Client: The site has a prominent helical tyrosine, surrounded by the nanobody's aromatic rings. The target is a Fur family transcriptional regulator from Bacteroidales.

Target sequence: MATVNKIRDAGLKVTPQRKSVYEVMMRLRHATVDEIIAGVQKKDSSMTLSTIYRILDTFCKAGILGSAEISGW

Starting nanobody: QVQLVETGGGLVQAGGSLRLSCAASGSTSGISTMGWFRQAPGKEREFVATISLSSGKRYYADSVKGRFTISRDNGKNMVYLQMHSLKPEDTAIYYCAAFVTRRSETFELRIYWGQGTQVTVSS

A model of the two together, with the target as the first chain:
Amino acid sequence: MATVNKIRDAGLKVTPQRKSVYEVMMRLRHATVDEIIAGVQKKDSSMTLSTIYRILDTFCKAGILGSAEISGW
Amino acid sequence: QVQLVETGGGLVQAGGSLRLSCAASGSTSGISTMGWFRQAPGKEREFVATISLSSGKRYYADSVKGRFTISRDNGKNMVYLQMHSLKPEDTAIYYCAAFVTRRSETFELRIYWGQGTQVTVSS
Repeated sequence: MATVNKIRDAGLKVTPQRKSVYEVMMRLRHATVDEIIAGVQKKDSSMTLSTIYRILDTFCKAGILGSAEISGW
Repeated sequence: QVQLVETGGGLVQAGGSLRLSCAASGSTSGISTMGWFRQAPGKEREFVATISLSSGKRYYADSVKGRFTISRDNGKNMVYLQMHSLKPEDTAIYYCAAFVTRRSETFELRIYWGQGTQVTVSS
């Protein structure tokens, strides 16, 4: 619910893969990129590294990870 | 800000080898991961290899496993990509990337990109 709104409000199409990556990032909170990769692949072992990195880049370009998270507490 | 400078690209025949280097400068203390991505004409930029600067764990795209090795220079913000058994399909602009994560009340991620170095593999 909140995950879908965050992705949609940034102007991005909501997909299961984008939702999965975002949810892992928010659950871990203090993770490094390699910990995010491990968490995503544990939930979905078919998700490739290429896809995970593409989603992270898309989220950064859209401002989801930086501006929203800094202001969101 | 982080600045990234790639070197080592060039023209090589299929089966050949190249070693790419990337130097990071500027505000480098927050870099948690460095690596290489590539973009062939008409395609999206794709993951090649990354290395965690904290854990040393290395990640490779399936298409380069066994042929490419990523490494870093301890004490310097230098990352290398050793490429062997090069194929025409490896032809692309290779970009160095640095992933900056900040531990705070919320998660923050920034990605910095170099200008790229051309790798051309002729058959």

What holds them together?

Consultant: Every structure and binding effect here is a computed estimate, with no experiment behind it. Numbering is sequential along each chain. That tyrosine, target Tyr53, meets binder Phe37, Phe47, Thr50 and Phe99. CDR2 reaches target Asp34, while CDR3 stretches from the target's Arg29 loop to its Leu56 and Cys60.

Client: What does the first round's swap, Thr50Arg in CDR2, do?

Consultant: Predicted binding is greatly reduced. Binder Thr50 lies against target Tyr53 and hydrogen-bonds to it, whereas the arginine variant has no reliable docked position. A long, charged side chain probably fits poorly beside that ring.

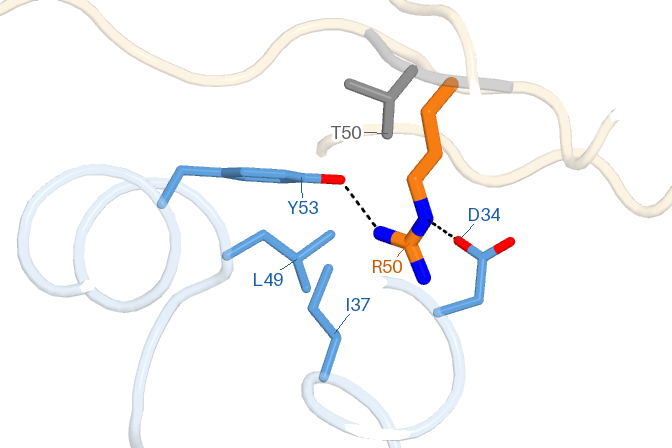
Thr50Arg is shown near target Asp34, Ile37, Leu49 and Tyr53, with the old side chain gray, the new one orange and target residues blue. Here and below, any dashes link polar atoms that lie close in one sampled model; the discussion ignores those that don't recur across predictions.

Client: And Thr50Val with Glu105Gln and Thr106Val?

Consultant: They are predicted to weaken binding, and the complex becomes uncertain. Valine keeps the shape of binder Thr50 but lacks the hydroxyl for bonding to target Tyr53. That may matter, though both CDR3 swaps, near target Arg29, could contribute.

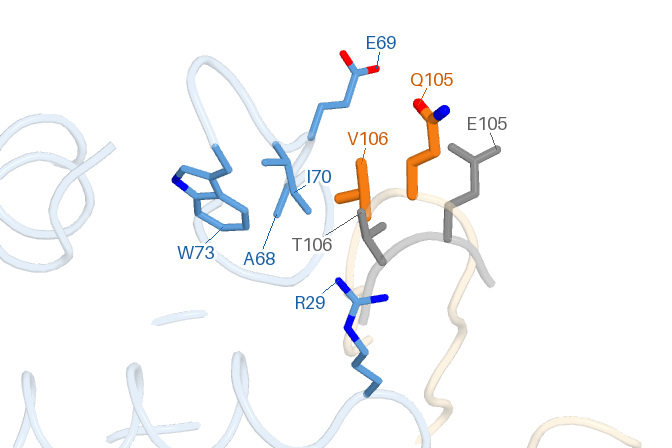
Thr106Val and Glu105Gln are shown with target Arg29, Glu69 and Ile70.

Client: What about Ser32Asp in CDR1?

Consultant: Predicted binding is greatly improved, and this becomes the current lead. The serine only grazes target Val33. Aspartate rests against target Thr32 and Val33 and hydrogen-bonds to the Val33 backbone. A helix begins there, and its exposed amide groups plausibly suit a carboxylate.

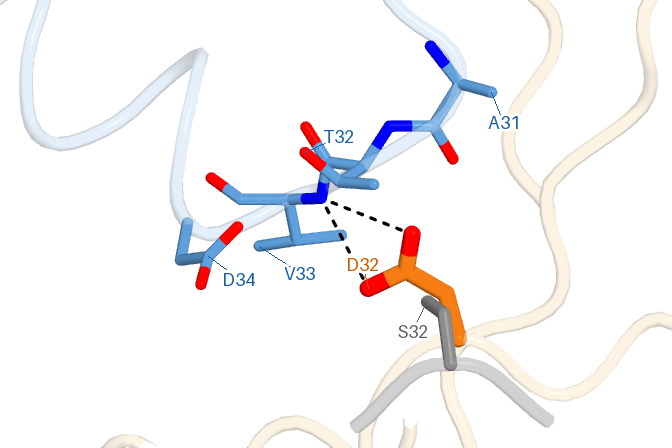
Ser32Asp is shown with target Ala31, Thr32, Val33 and Asp34.

Client: How does Ser54Arg in CDR2 fare?

Consultant: It is predicted to be neutral, so the current lead stays. Arginine makes fuller contact with target Thr32 than serine does, apparently to little effect.

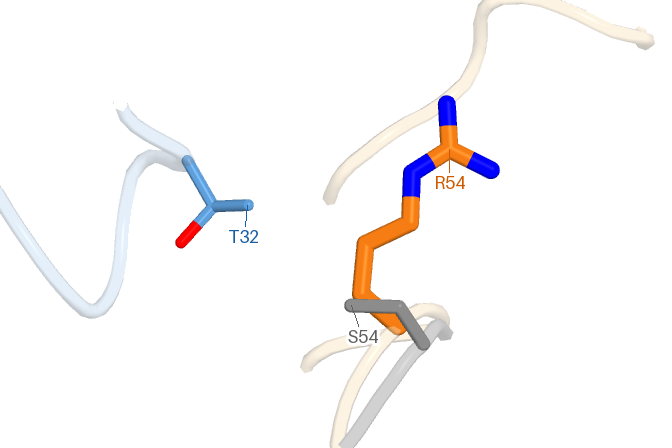
Ser54Arg is shown beside target Thr32.

Client: And Phe107Asn in CDR3?

Consultant: Predicted binding is essentially unchanged, and the swap is set aside. The ring contacts target Met25, Ala31 and Ile36, while asparagine hydrogen-bonds to the backbone of target Met25, His30 and Ala31. Polar bonds seem to compensate for the lost hydrophobic contact.

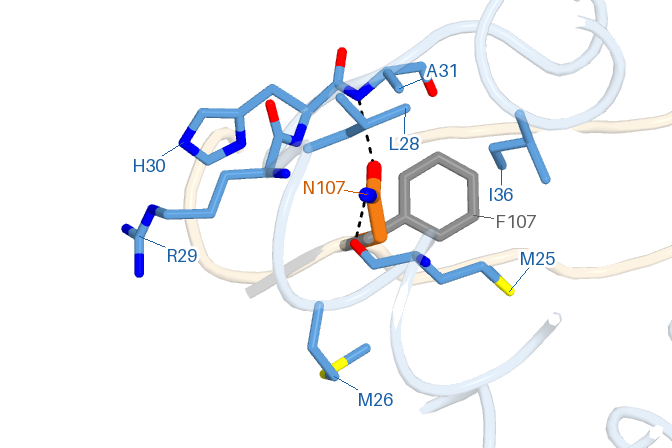
Phe107Asn is shown with target Met25, His30, Ala31 and Ile36.

Client: What happens in the round with Asp32Tyr, Tyr59Phe and Phe99Leu?

Consultant: It is predicted to be strongly deleterious, with no dependable model of the complex. The binder gives up its carboxylate at target Val33, a hydroxyl near target Asp34 and a ring against target Val33 and Tyr53. Their separate costs are unknown.

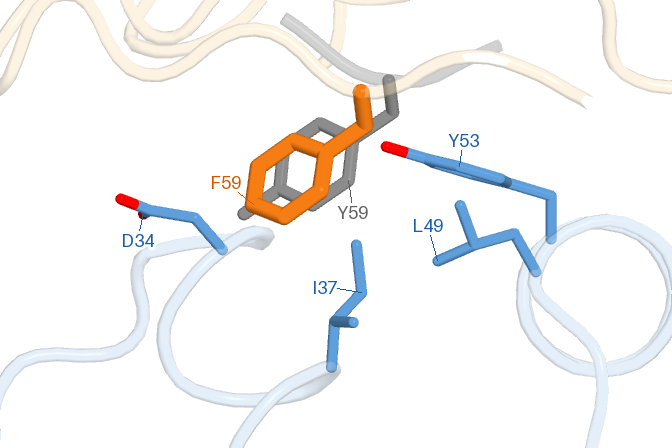
Tyr59Phe is shown with target Asp34, Ile37, Leu49 and Tyr53.

Client: What does Thr101Met in CDR3 do?

Consultant: It is predicted to weaken binding. Threonine skims target Ala31 and Val33, while methionine presses against Val33 and other binder residues gain contacts too. The contacts do not explain the decline.

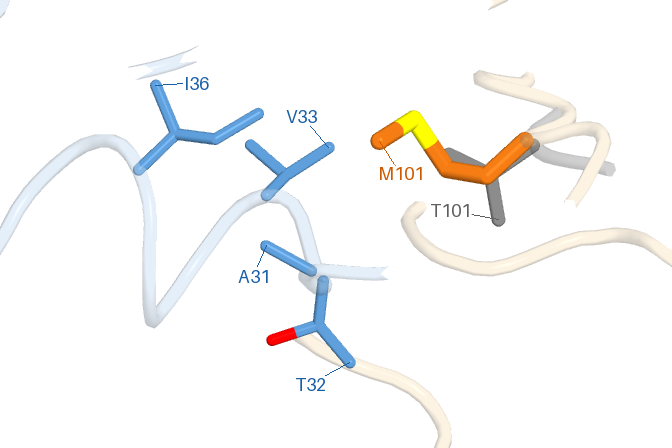
Thr101Met is shown with target Ala31, Thr32, Val33 and Ile36.

Client: How about Asp32Pro, Ser52Asp and Ser55Glu?

Consultant: Predicted binding is sharply reduced, and the binder cannot be placed with confidence. Proline cannot reproduce the aspartate's bond to target Val33, and the other swaps put acids beside target Asp34, where repulsion is likely.

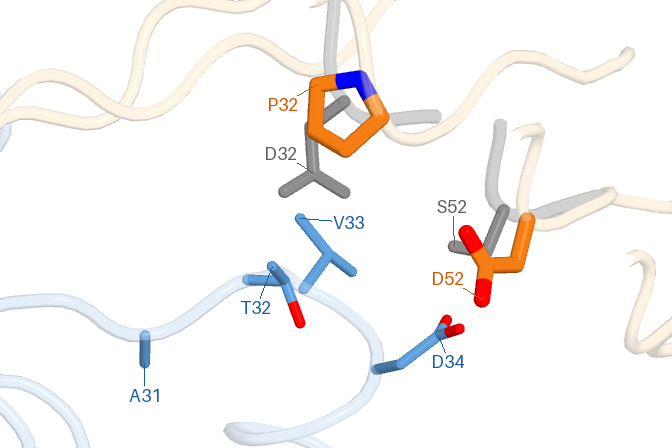
Asp32Pro and Ser52Asp are shown with target Thr32, Val33 and Asp34.

Client: And Ser55Leu, Ile111Trp and Tyr112Phe?

Consultant: Together they are predicted to weaken binding greatly. Leucine loses the serine's hydrogen bond to target Asp34. Tryptophan adds target Tyr53 and Leu56 to the isoleucine's contacts, but binder Leu109 loses hold of Leu56, which suggests crowding. Binder position 112 makes no consistent contact either way.

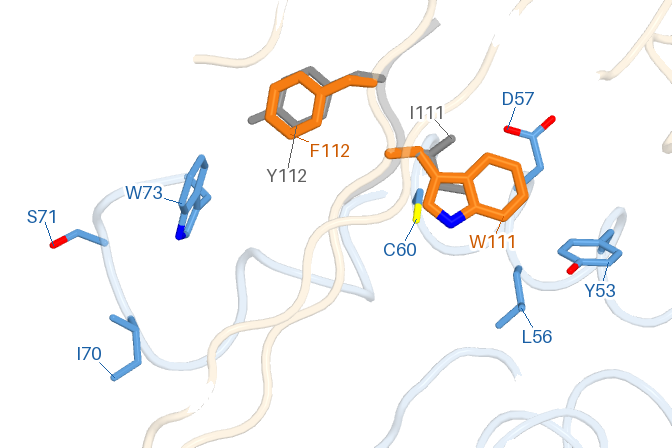
Ile111Trp and Tyr112Phe are shown with target Tyr53, Leu56, Asp57 and Cys60.

Client: What comes of Asp32Glu, Arg103Tyr and Phe107Val?

Consultant: This round is predicted to be strongly deleterious. Glutamate preserves the aspartate's contacts, and tyrosine gains target Arg29 and His30. However, valine loses the ring's contacts with target Met25, Ala31 and Ile36, and binder Leu109 loses a backbone bond to target Leu65. The trouble may therefore lie in CDR3.

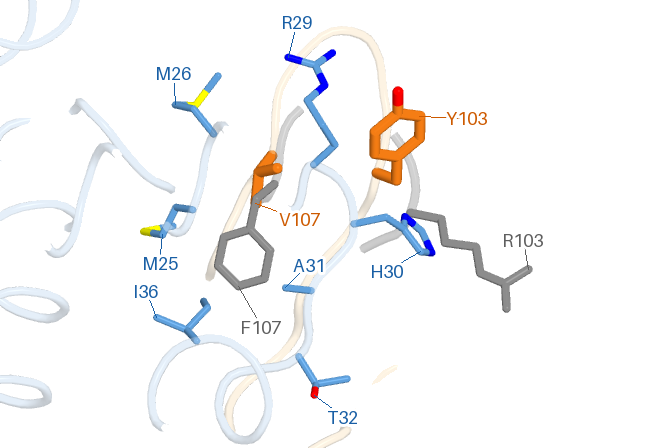
Phe107Val and Arg103Tyr are shown with target Met25, Arg29, His30 and Ile36.

Client: What about Thr50Trp, Tyr59His and Ile111His?

Consultant: Predicted binding is much reduced, and no trustworthy arrangement emerges. Tryptophan may crowd target Tyr53, while the histidines could be poorer partners for target Ile37, Leu49 and Cys60, which the original side chains cover.

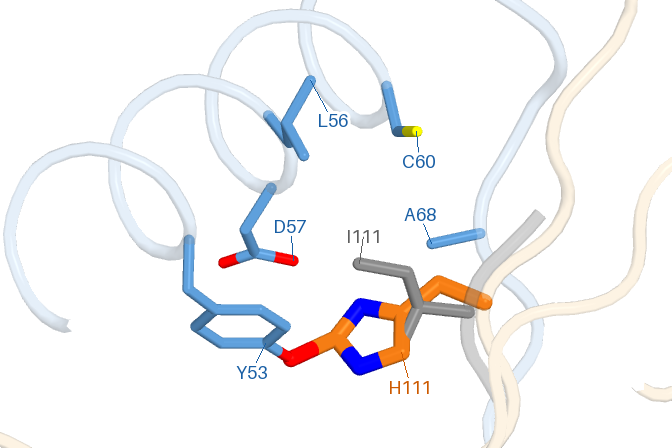
Ile111His is shown with target Tyr53, Leu56, Asp57 and Cys60.

Client: And Ser54Arg, Phe107Asn and Glu108Tyr?

Consultant: They are predicted to strengthen binding, and all three join Asp32 in the current lead. The binder shifts, with its Arg54 against target Thr32. Its Asn107 contacts target Met26 and forms backbone-to-backbone hydrogen bonds with target Arg29 and Gly66. Its Tyr108 lies over Gly66, whereas glutamate only brushes target Leu65. The first two swaps are neutral singly, so the gain may come from the tyrosine or from the combination.

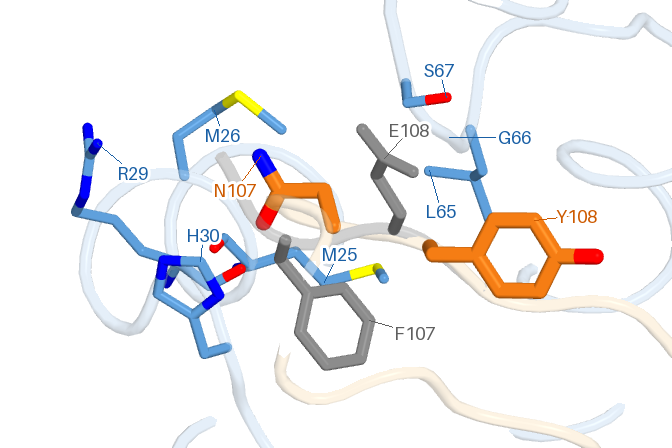
Phe107Asn and Glu108Tyr are shown with target Met26, Arg29, Leu65 and Gly66.

Client: How does Ser52Arg in CDR2 fare?

Consultant: Predicted binding is reduced. Arginine replaces a hydrogen bond to target Asp34 with a salt bridge and also bonds to target Tyr53. But binder Ser55 loses its own bond to Asp34, and CDR1 loses contacts with target Thr32 and Val33. The larger side chain seems to displace useful neighbors.

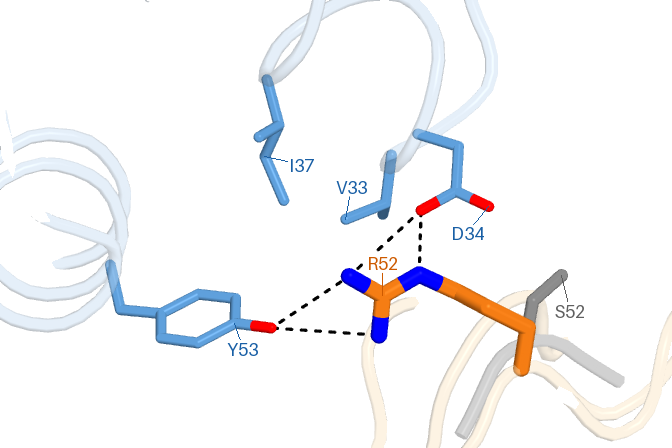
Ser52Arg is shown with target Val33, Asp34, Ile37 and Tyr53.

Client: What do Ser55Asn, Tyr59Arg and Arg110Tyr do?

Consultant: The combination is predicted to be deleterious. Binder Arg59 forms a salt bridge with target Asp34, but the binder moves, and its positions 52 and 55 stop hydrogen-bonding to that residue. Tyrosine also loses the bond from binder Arg110 to the backbone of target Leu65. One new charge pair apparently cannot cover those losses.

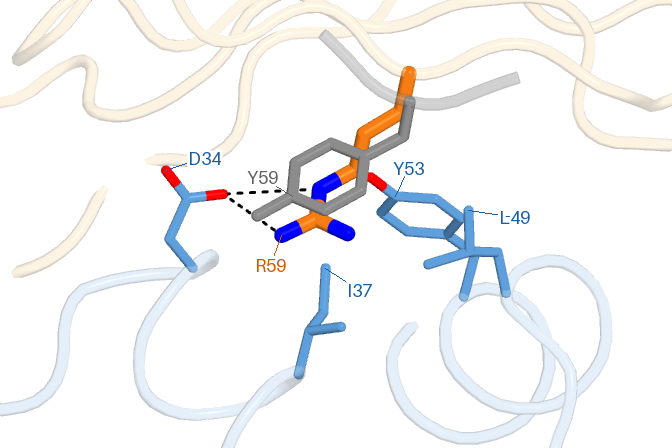
Tyr59Arg is shown with target Asp34, Ile37, Leu49 and Tyr53.

Client: How about Asp32Tyr, Tyr108Ser and Arg110Tyr?

Consultant: These are predicted to weaken binding substantially. Hydrogen bonds to the target backbone at Val33 and Leu65 disappear, as does the bond from binder Ser55 to target Asp34. In the shifted complex, binder Ser108 meets target His30 and binder Tyr110 takes over target Gly66, seemingly a poor exchange.

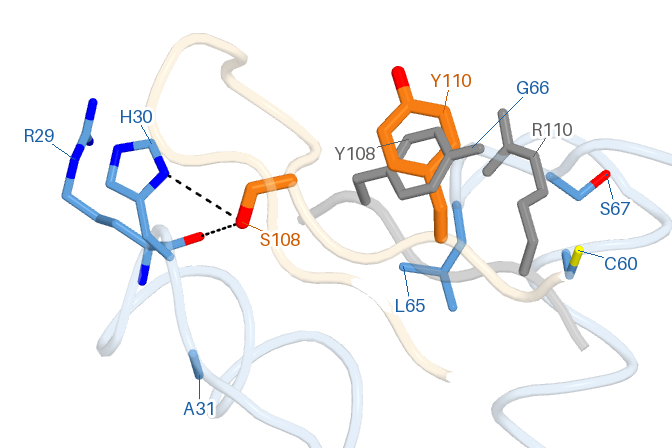
Arg110Tyr and Tyr108Ser are shown with target His30, Leu65 and Gly66.

Client: And Asp32Ser, Glu105Thr and Asn107Phe?

Consultant: Predicted binding is greatly reduced. Serine loses the bond to the backbone of target Val33, and threonine loses the glutamate's bond to target Ser67. Phenylalanine regains its hydrophobic contacts, but the backbone pairing with target Arg29 and Gly66 is gone. Given the effect of Ser32Asp alone, reversing it probably accounts for part of the drop.

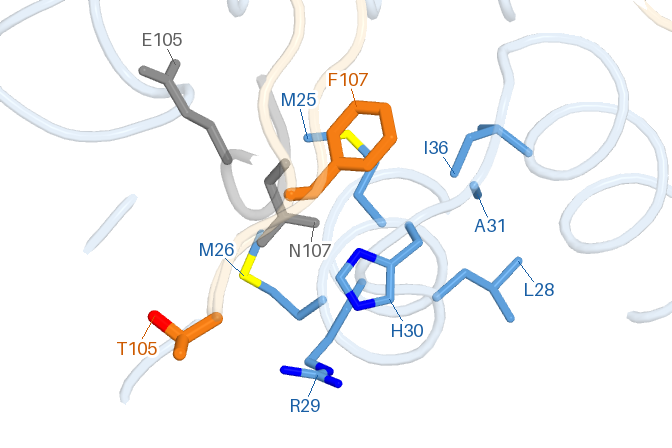
Asn107Phe and Glu105Thr are shown with target Met25, Met26, Arg29 and Ile36.

Client: Which design comes out best overall?

Consultant: The one carrying Ser32Asp, Ser54Arg, Phe107Asn and Glu108Tyr, whose predicted binding is greatly improved over the start and whose interface is modeled with confidence.

Its sequence is: QVQLVETGGGLVQAGGSLRLSCAASGSTSGIDTMGWFRQAPGKEREFVATISLRSGKRYYADSVKGRFTISRDNGKNMVYLQMHSLKPEDTAIYYCAAFVTRRSETNYLRIYWGQGTQVTVSS

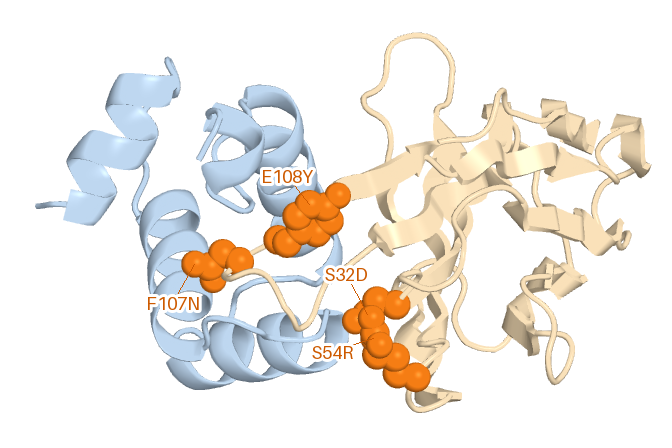
The whole final complex is shown with the target pale blue, the binder pale orange and the side chains that differ from the start as orange spheres.

Client: So what does this target want from a binder?

Consultant: The predictions most clearly favor aspartate at binder position 32, bonding to the backbone of target Val33. Around target Tyr53, they favor a small hydroxyl-bearing threonine at binder position 50, alongside rings at 37, 47 and 99. Target Asp34 appears best served by neutral hydrogen-bond donors: binder Ser52, Ser55 and Tyr59.

In CDR3, the favored design combines Asn107 and Tyr108 against the target's loops, keeps Arg110 bonded to the backbone of target Leu65, and sets aliphatic Leu109 and Ile111 against target Leu56 and Cys60. Many of these preferences rest on grouped swaps or modeled contacts alone, so they are less certain.

The predictions argue against arginine at binder positions 50 and 52 and methionine at 101, and more tentatively against acids at 52 and 55 or extra bulk at 111. They favor preserving the hydrogen bonds around target Val33 and Asp34 over adding a salt bridge that disrupts them.